Mutations at the interface of a nanobody with a phage ABA sandwich domain protein

The starting design is a 114-residue nanobody (VHH) modelled against a phage ABA sandwich domain-containing protein from Bacillales. All structures here are computed, and every statement about binding is a prediction from a modelled interface rather than a measurement.

Target sequence: MNKTDSIARRILGWKLNRWDRWYDYEKGVFIHDSEFQPEQNLDHAMIIVEKLEEIGFSYTTNGVSEVSFNDVRAKGETLQQAIINAAYSIIEKISITESGRIWRQIC

Starting nanobody: QVQLVESGGGLVQAGGSLRLSCAASGSISSDSPGGWYRQAPGKQRELVAAIVRRDETVYADSVKGRFTLSRDNAKNTVYLQMNSLKPEDTAVYYCNVSSSDNYWGQGTQVTVSS

This is the structural model for those sequences.
Amino acid sequence: MNKTDSIARRILGWKLNRWDRWYDYEKGVFIHDSEFQPEQNLDHAMIIVEKLEEIGFSYTTNGVSEVSFNDVRAKGETLQQAIINAAYSIIEKISITESGRIWRQIC
Amino acid sequence: QVQLVESGGGLVQAGGSLRLSCAASGSISSDSPGGWYRQAPGKQRELVAAIVRRDETVYADSVKGRFTLSRDNAKNTVYLQMNSLKPEDTAVYYCNVSSSDNYWGQGTQVTVSS
């Protein structure tokens, strides 16, 4: 499972169905692959940022290649990759349940 | 569908100025990220400046204080004002708008001679 899939599951709270399509249980909608390609599309990467801000993280940038969520910081070859790397570091440093709802309550 | 039309590139002496324009055809949200990337020969494409969302603009360290990004929502156009140009700024400059789909211009050459 790549970093983007882990972020979709652990931070965005989406579930993968048997046809490899993401489902957002909070909104009751399917997410097509073209709607979430954050490695190449900054607007899609900002979905991750906005979710983390919603649950209480503070997003900052340093230049165009480094991103921080609170004290979790990461670099990337692109701003999108820095966002992905920083979000993934949150997953690695914090034991996150499969439900993203704990995040909203903590923050 | 959105098409991006870039203009304003060219040849300029070091210390000079250029203003790049990127006009979008079609409807683009004012909240969609938009900006400029550049690619010099033999190097990877790098982000130069982007309006990431309504109140946030990011700049590469190498261009801070010299380049200014702005957006005219009425004209659906993003501008990059490039001042104090250096030979190191020589590259093909690409406009990008990231909405539900990711749109790129075809690129405009900027050449800064010493």

Numbering runs sequentially along each chain, not by an antibody scheme. The nanobody's CDR3 lies along target residues Gln40 to His44, where a loop enters a helix, and hydrogen-bonds through backbone atoms. Pro33 of CDR1 rests on target Leu42 and Asp43. CDR2 covers target Leu42, Met46, Thr61 and Val64 and forms a salt bridge with target Glu53, while framework Leu47 meets target Val64 and Leu79. Each mutant is built on, and compared with, the best design so far, called the baseline.

(1) V52I+V58A+S98D alters three binder contacts: Val52 with target Leu42 and Met46, Val58 with Thr61 and Val64, and Ser98 with Leu42 and Asp43. Computed binding goes down, and no reliable pose emerges. An aspartate beside target Asp43 may be repelled, and alanine offers less hydrophobic surface, but the effects cannot be separated.

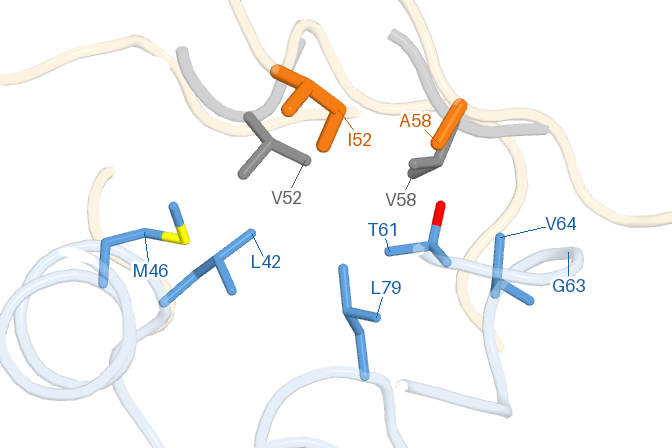
V52I and V58A superposed on the baseline pose near target Leu42, Met46, Thr61 and Val64, with old side chains gray, new ones orange and target residues blue. Each close-up shows one of several predicted models, with close polar atoms joined by dashes; only those that persist from model to model count as bonds in the text.

(2) V52L+S100R replaces Val52, which lies against target Leu42 and Met46, and Ser100, which has a backbone hydrogen bond to His44. The modelled interaction gets much stronger, and this mutant becomes the baseline. Leu52 keeps the Leu42 contact and reaches target Leu79, while Arg100 makes backbone hydrogen bonds to both Asn41 and His44. The longer leucine plausibly fills the hydrophobic patch better, although either mutation could carry the gain.

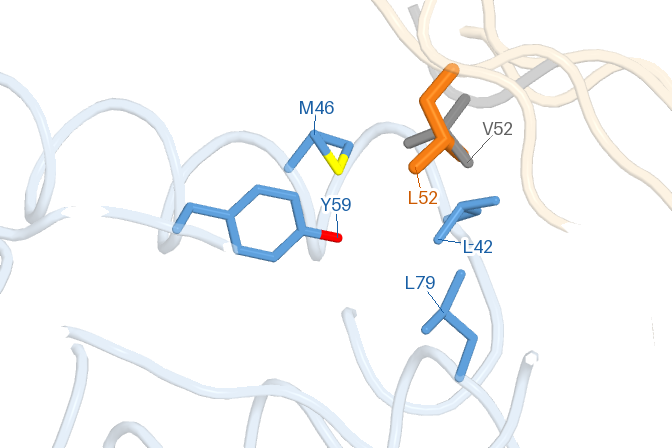
V52L with target Leu42, Met46, Tyr59 and Leu79.

(3) L52W+Y59K+S98Y changes Leu52, set against target Leu42 and Leu79, the binder's Tyr59, which grazes Gly63 and Val64, and Ser98, against Leu42 and Asp43. The combination is predicted to destabilize the complex severely, leaving its placement uncertain. Two large aromatic groups around target Leu42 may be more than the space can hold.

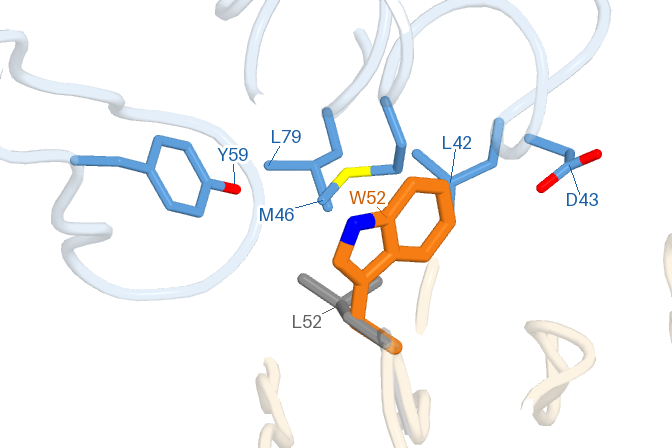
L52W superposed on the baseline pose, with target Leu42, Met46 and Leu79.

(4) V58A+Y59W acts on CDR2, where Val58 contacts target Thr61 and Val64 and the binder's Tyr59 skims Gly63 and Val64. It is predicted to weaken binding greatly. Ala58 now only brushes the target, Trp59 is as peripheral as the tyrosine was, and binder Ala60 loses its contact with Val64. Thinner packing around Val64 is the likely cost.

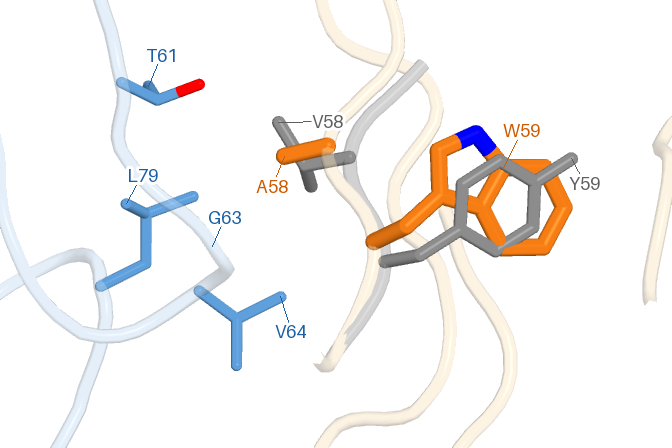
V58A and Y59W with target Thr61, Gly63 and Val64.

(5) E56L+S99A+D101Y replaces Glu56, in faint contact with target Tyr59, Ser99, whose backbone bonds to Asn41, and Asp101, at the edge of Asn41. The set is predicted to be advantageous, and all three are carried forward. Leu56 packs against target Tyr59, and the Ala99 backbone bonds to His44 as well as Asn41. Tyr101 only grazes Ser34 and Asn41, while binder Arg53 gives up its packing on Met46. Leucine should suit an aromatic neighbour better than glutamate, and shedding two negative charges may help near the target's acidic residues.

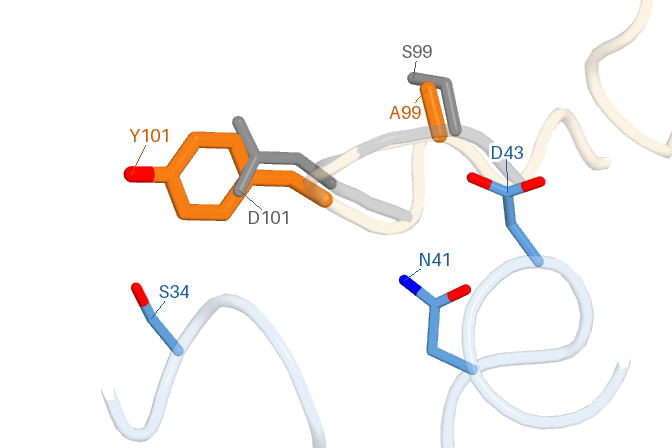
S99A and D101Y with target Ser34, Asn41 and Asp43.

(6) L52S+V58G+N102R involves Leu52, now touching target Leu42, Met46 and Leu79, Val58 on Thr61 and Val64, and Asn102, which rests on Asn41 and hydrogen-bonds to the Gln40 backbone. Computed binding falls steeply, with no dependable pose. Serine and glycine strip away hydrophobic surface, and arginine may be too long to reproduce the asparagine's bond.

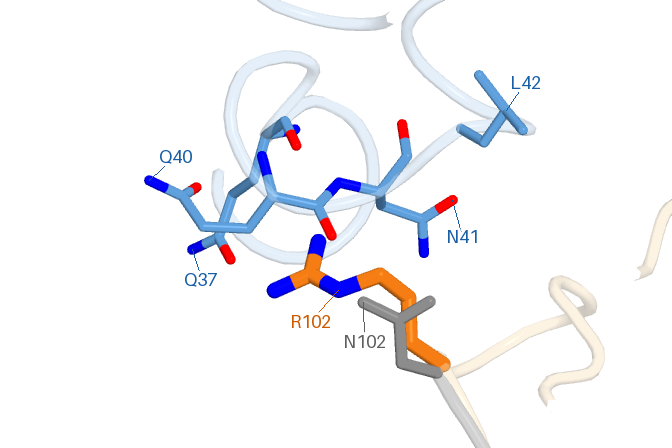
N102R superposed on the baseline pose, with target Gln40, Asn41 and Leu42.

(7) S98G removes the side chain that sits against target Leu42 and Asp43. This single mutation is predicted to be highly damaging, and the nanobody no longer docks convincingly. Even so small a side chain appears to matter, perhaps because it fits closely or because glycine loosens the neighbouring CDR3 backbone.

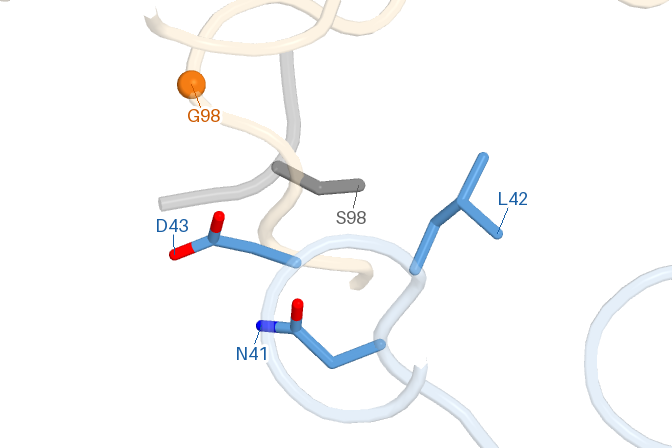
S98G superposed on the baseline pose, with target Asn41, Leu42 and Asp43.

(8) D31N+L56I+Y101P changes Leu56, which lies on target Tyr59, and two marginal residues, Asp31 near Asp43 and Tyr101 near Ser34 and Asn41. The modelled interaction gets far weaker, and the pose is uncertain. Proline could distort the hydrogen-bonding stretch of CDR3, and isoleucine's earlier branch could fit Tyr59 less well; neither is tested alone.

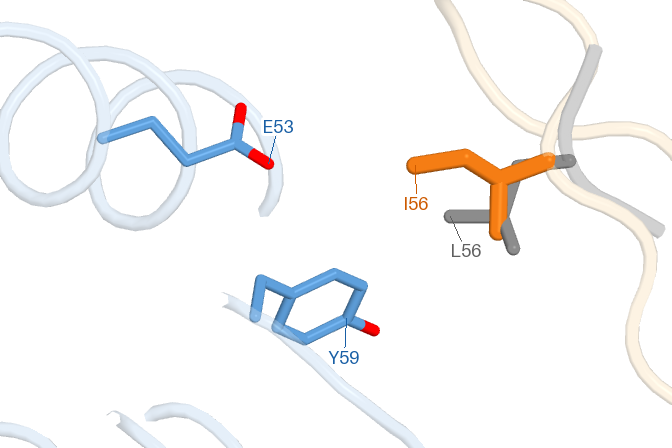
L56I with target Glu53 and Tyr59.

(9) G34A adds a methyl group to a CDR1 residue that has no persistent contact with the target. It is predicted to stabilize the complex and joins the baseline. Ala34 makes no lasting contact either, so the interface does not explain the gain. Alanine may steady the backbone next to binder Pro33.

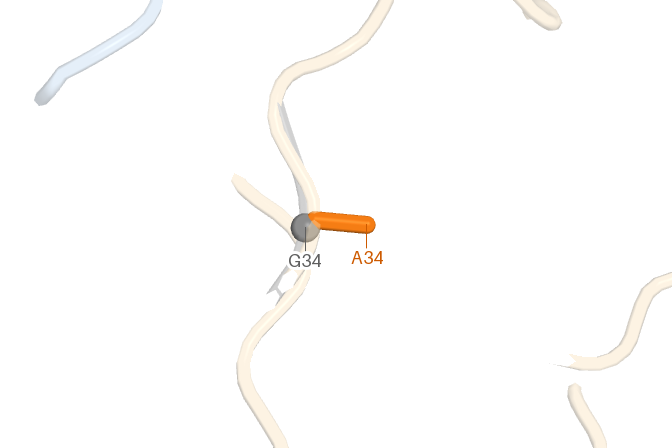
G34A, with no target residue close enough to be drawn.

(10) A99Y enlarges the residue whose backbone bonds to target Asn41 and His44. Computed binding drops sharply. Tyr99 loses both bonds and only brushes Asp43, while binder Arg100 leaves its contact with target Glu35 and gains a backbone bond to Asp43. The ring probably pushes CDR3 out of its alignment with the target.

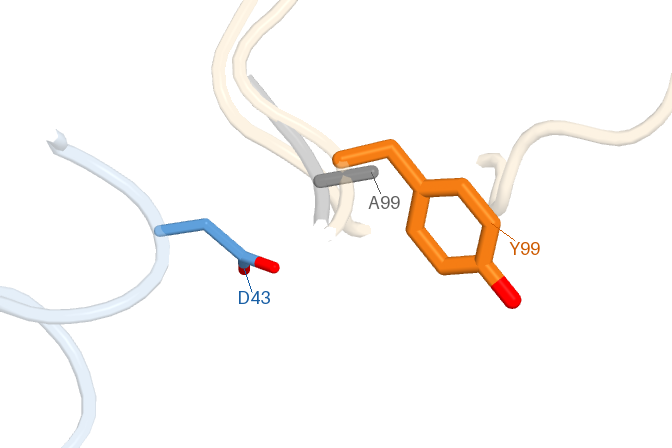
A99Y with target Asp43.

(11) D31H+S98Q replaces Asp31, barely in reach of target Asp43, and Ser98, which contacts both Asp43 and Leu42. The pair is predicted to weaken binding substantially and yields no trustworthy pose. Given the sensitivity of position 98 in mutant 7, glutamine is the likelier cause, though histidine may contribute.

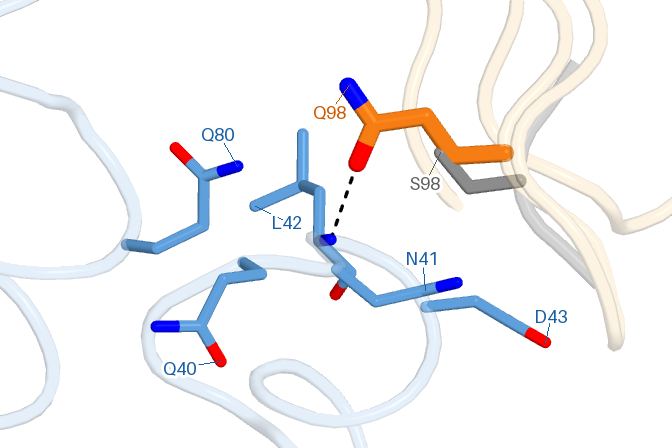
S98Q with target Gln40, Asn41, Leu42 and Asp43.

(12) P33M+S98Y+R100L alters Pro33 and Ser98, which share target Leu42 and Asp43, and Arg100, which lies on Glu35 and has a backbone bond to His44. A large destabilization is predicted, without a settled binding mode. Methionine and tyrosine may crowd the same spot, and leucine removes a positive charge from beside a target glutamate.

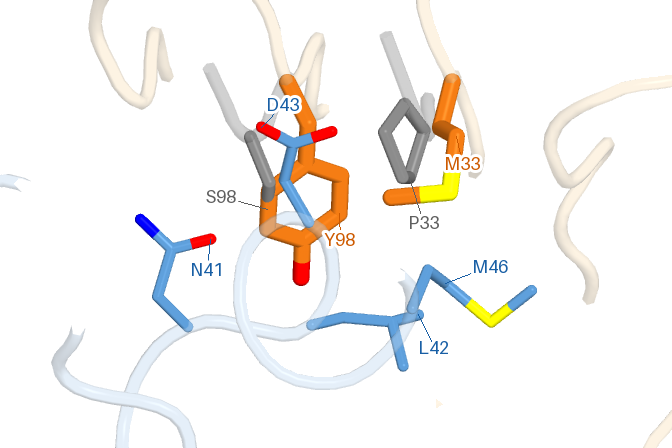
S98Y and P33M with target Asn41, Leu42, Asp43 and Met46.

(13) L52M+S98R+A99R changes Leu52 on target Leu42, Met46 and Leu79, Ser98 on Leu42 and Asp43, and Ala99, bonded through its backbone to Asn41 and His44. The modelled interaction weakens drastically, and no clear pose remains. Although arginine could complement Asp43 in charge, two long side chains probably cannot fit here. The effect of methionine stays unresolved.

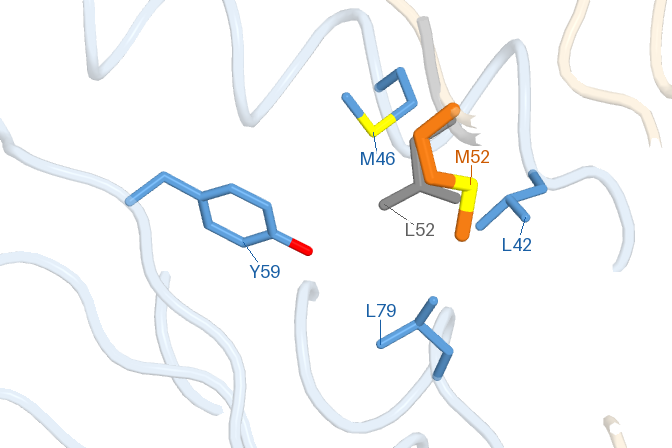
L52M superposed on the baseline pose, with target Leu42, Met46 and Leu79.

(14) A99S restores the starting residue where the binder backbone meets target Asn41 and His44. The mutation is predicted to be tolerated, with essentially no change, and the baseline keeps alanine. Ser99 retains both bonds, suggesting that either small residue serves and that the gain in mutant 5 came mainly from its other mutations.

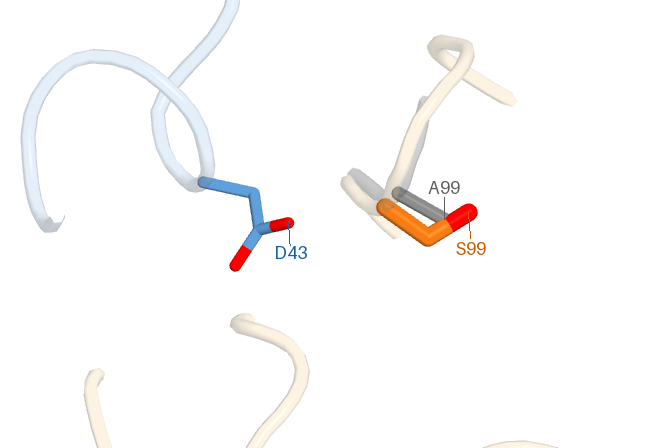
A99S with target Asp43.

(15) P33E+L52V+L56T replaces Pro33 on target Leu42 and Asp43, Leu52 on Leu42, Met46 and Leu79, and Leu56 on target Tyr59. Computed binding goes down a long way, and the pose cannot be trusted. Glutamate would put like charges together at Asp43, while the two shorter side chains would probably give up the packing gained on Leu79 and Tyr59.

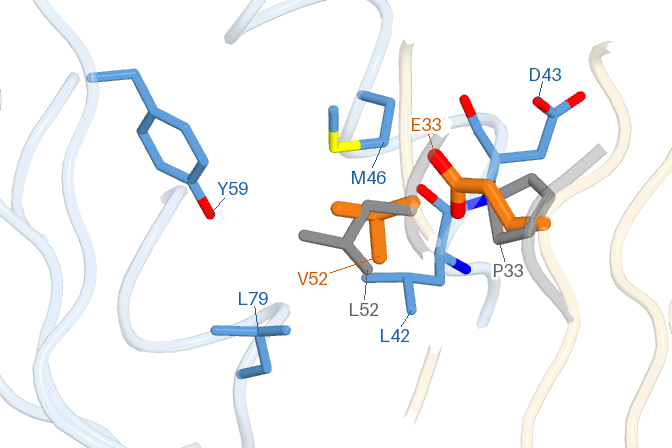
P33E and L52V superposed on the baseline pose, with target Leu42, Asp43, Met46 and Leu79.

(16) P33K+A99H+R100H changes Pro33, against target Leu42 and Asp43, Ala99, with backbone bonds to Asn41 and His44, and Arg100, which contacts Glu35 and His44. It is predicted to be very damaging, with no well-defined complex. Any attraction between lysine and Asp43 seems insufficient, and histidine at 99 may obstruct CDR3 as tyrosine appears to.

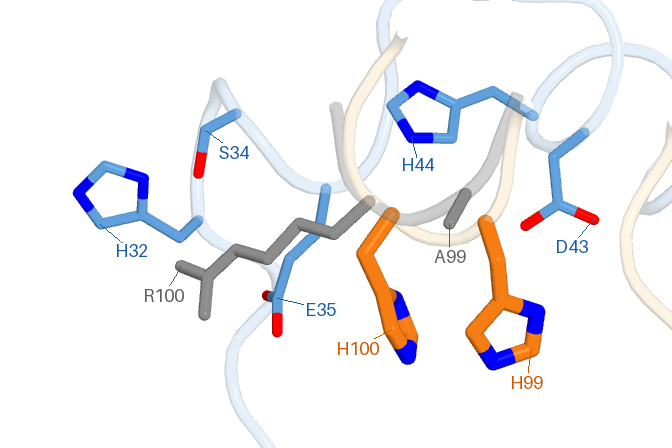
R100H and A99H superposed on the baseline pose, with target Glu35, Asp43 and His44.

(17) D31T removes a negative charge that only just reaches target Asp43. Computed binding stays about level, and the baseline is retained. Thr31 has no stable contact with the target. The aspartate thus seems dispensable, which points to the other mutations as the more probable causes in mutants 8 and 11.

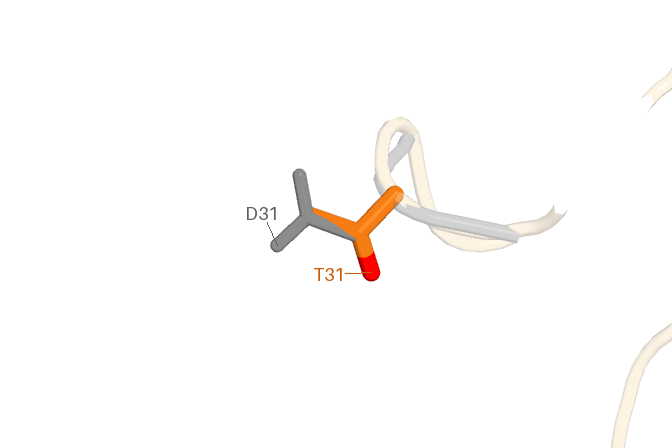
D31T, with no target residue close enough to be drawn.

(18) A50V+R53P+Y59H alters Ala50, which grazes target Leu42, Arg53, salt-bridged to target Glu53, and the binder's Tyr59, at the margin of Gly63 and Val64. The mutant is predicted to weaken binding heavily and finds no reliable pose. Proline cannot form the salt bridge and may bend CDR2, although the other two mutations could share responsibility.

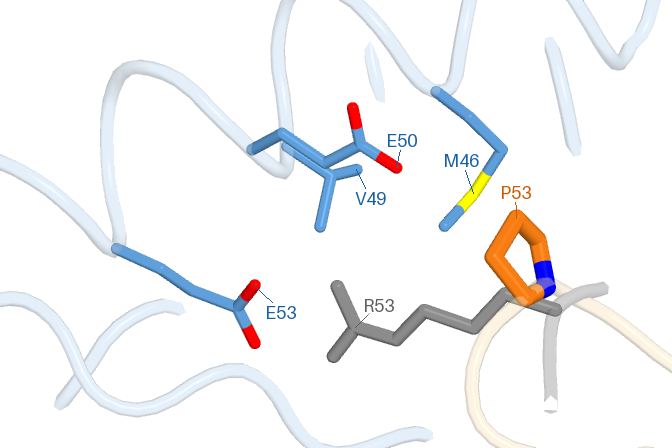
R53P superposed on the baseline pose, with target Met46, Val49, Glu50 and Glu53.

(19) S98T+A99V+Y101V replaces Ser98 on target Leu42 and Asp43, Ala99, backbone-bonded to Asn41 and His44, and Tyr101, lightly touching Ser34 and Asn41. The modelled interaction gets much weaker, and the docking is uncertain. All three new residues branch next to the backbone, so even modest added bulk there may hinder the close approach of CDR3.

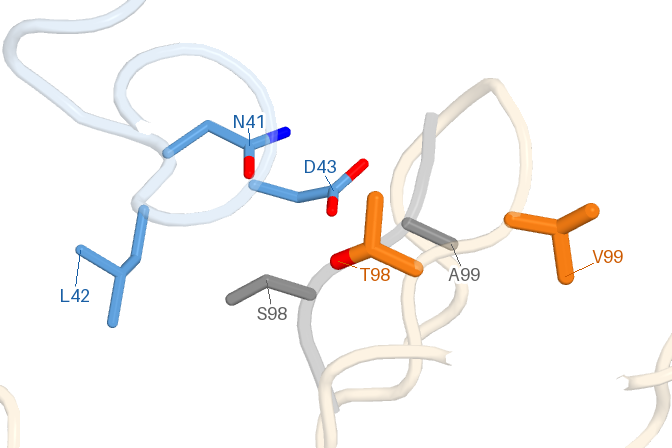
S98T and A99V with target Asn41, Leu42 and Asp43.

The best design overall is mutant 9, which carries G34A+V52L+E56L+S99A+S100R+D101Y relative to the start. Its interface is modelled with confidence, and its predicted binding is far stronger than that of the starting design.

Final nanobody: QVQLVESGGGLVQAGGSLRLSCAASGSISSDSPAGWYRQAPGKQRELVAAILRRDLTVYADSVKGRFTLSRDNAKNTVYLQMNSLKPEDTAVYYCNVSARYNYWGQGTQVTVSS

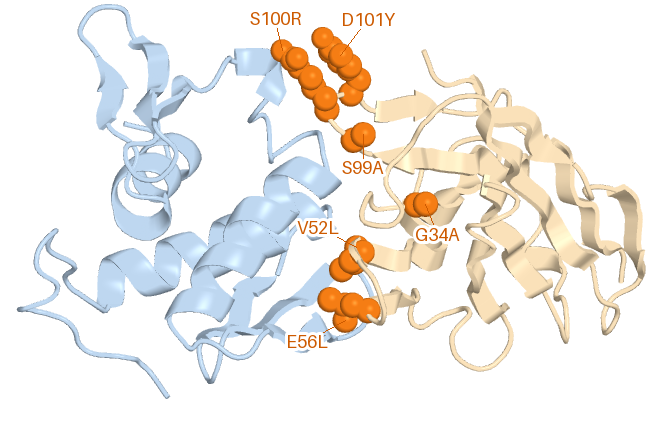
The whole final complex, with the target pale blue, the binder pale orange and the side chains that differ from the start as orange spheres.

Against this target, the predictions favor a compact CDR3 whose backbone can reach target Asn41 and His44. That means serine at binder position 98, where every mutant with a replacement has weaker computed binding, and alanine or serine at 99. Pro33 shares the contact with target Leu42 and Asp43, Asn102 bonds to the Gln40 backbone, and alanine is preferred to glycine at 34, just outside the interface.

The favored design also covers the target's hydrophobic surface with medium-sized aliphatic side chains: Leu52 on Leu42, Met46 and Leu79, Leu56 on Tyr59, and Leu47, Val58 and Ala60 around Val64. Binder Arg53 and Arg100 meet target Glu53 and Glu35, whereas position 31 appears to contribute little. The predictions argue against glycine at 98, bulk at 98 or 99, shrinking 52 or 58, new acidic residues facing Asp43, and new prolines in the contacting loops. Of these warnings, only glycine at 98 and tyrosine at 99 rest on single mutations; the others are inferred from combinations.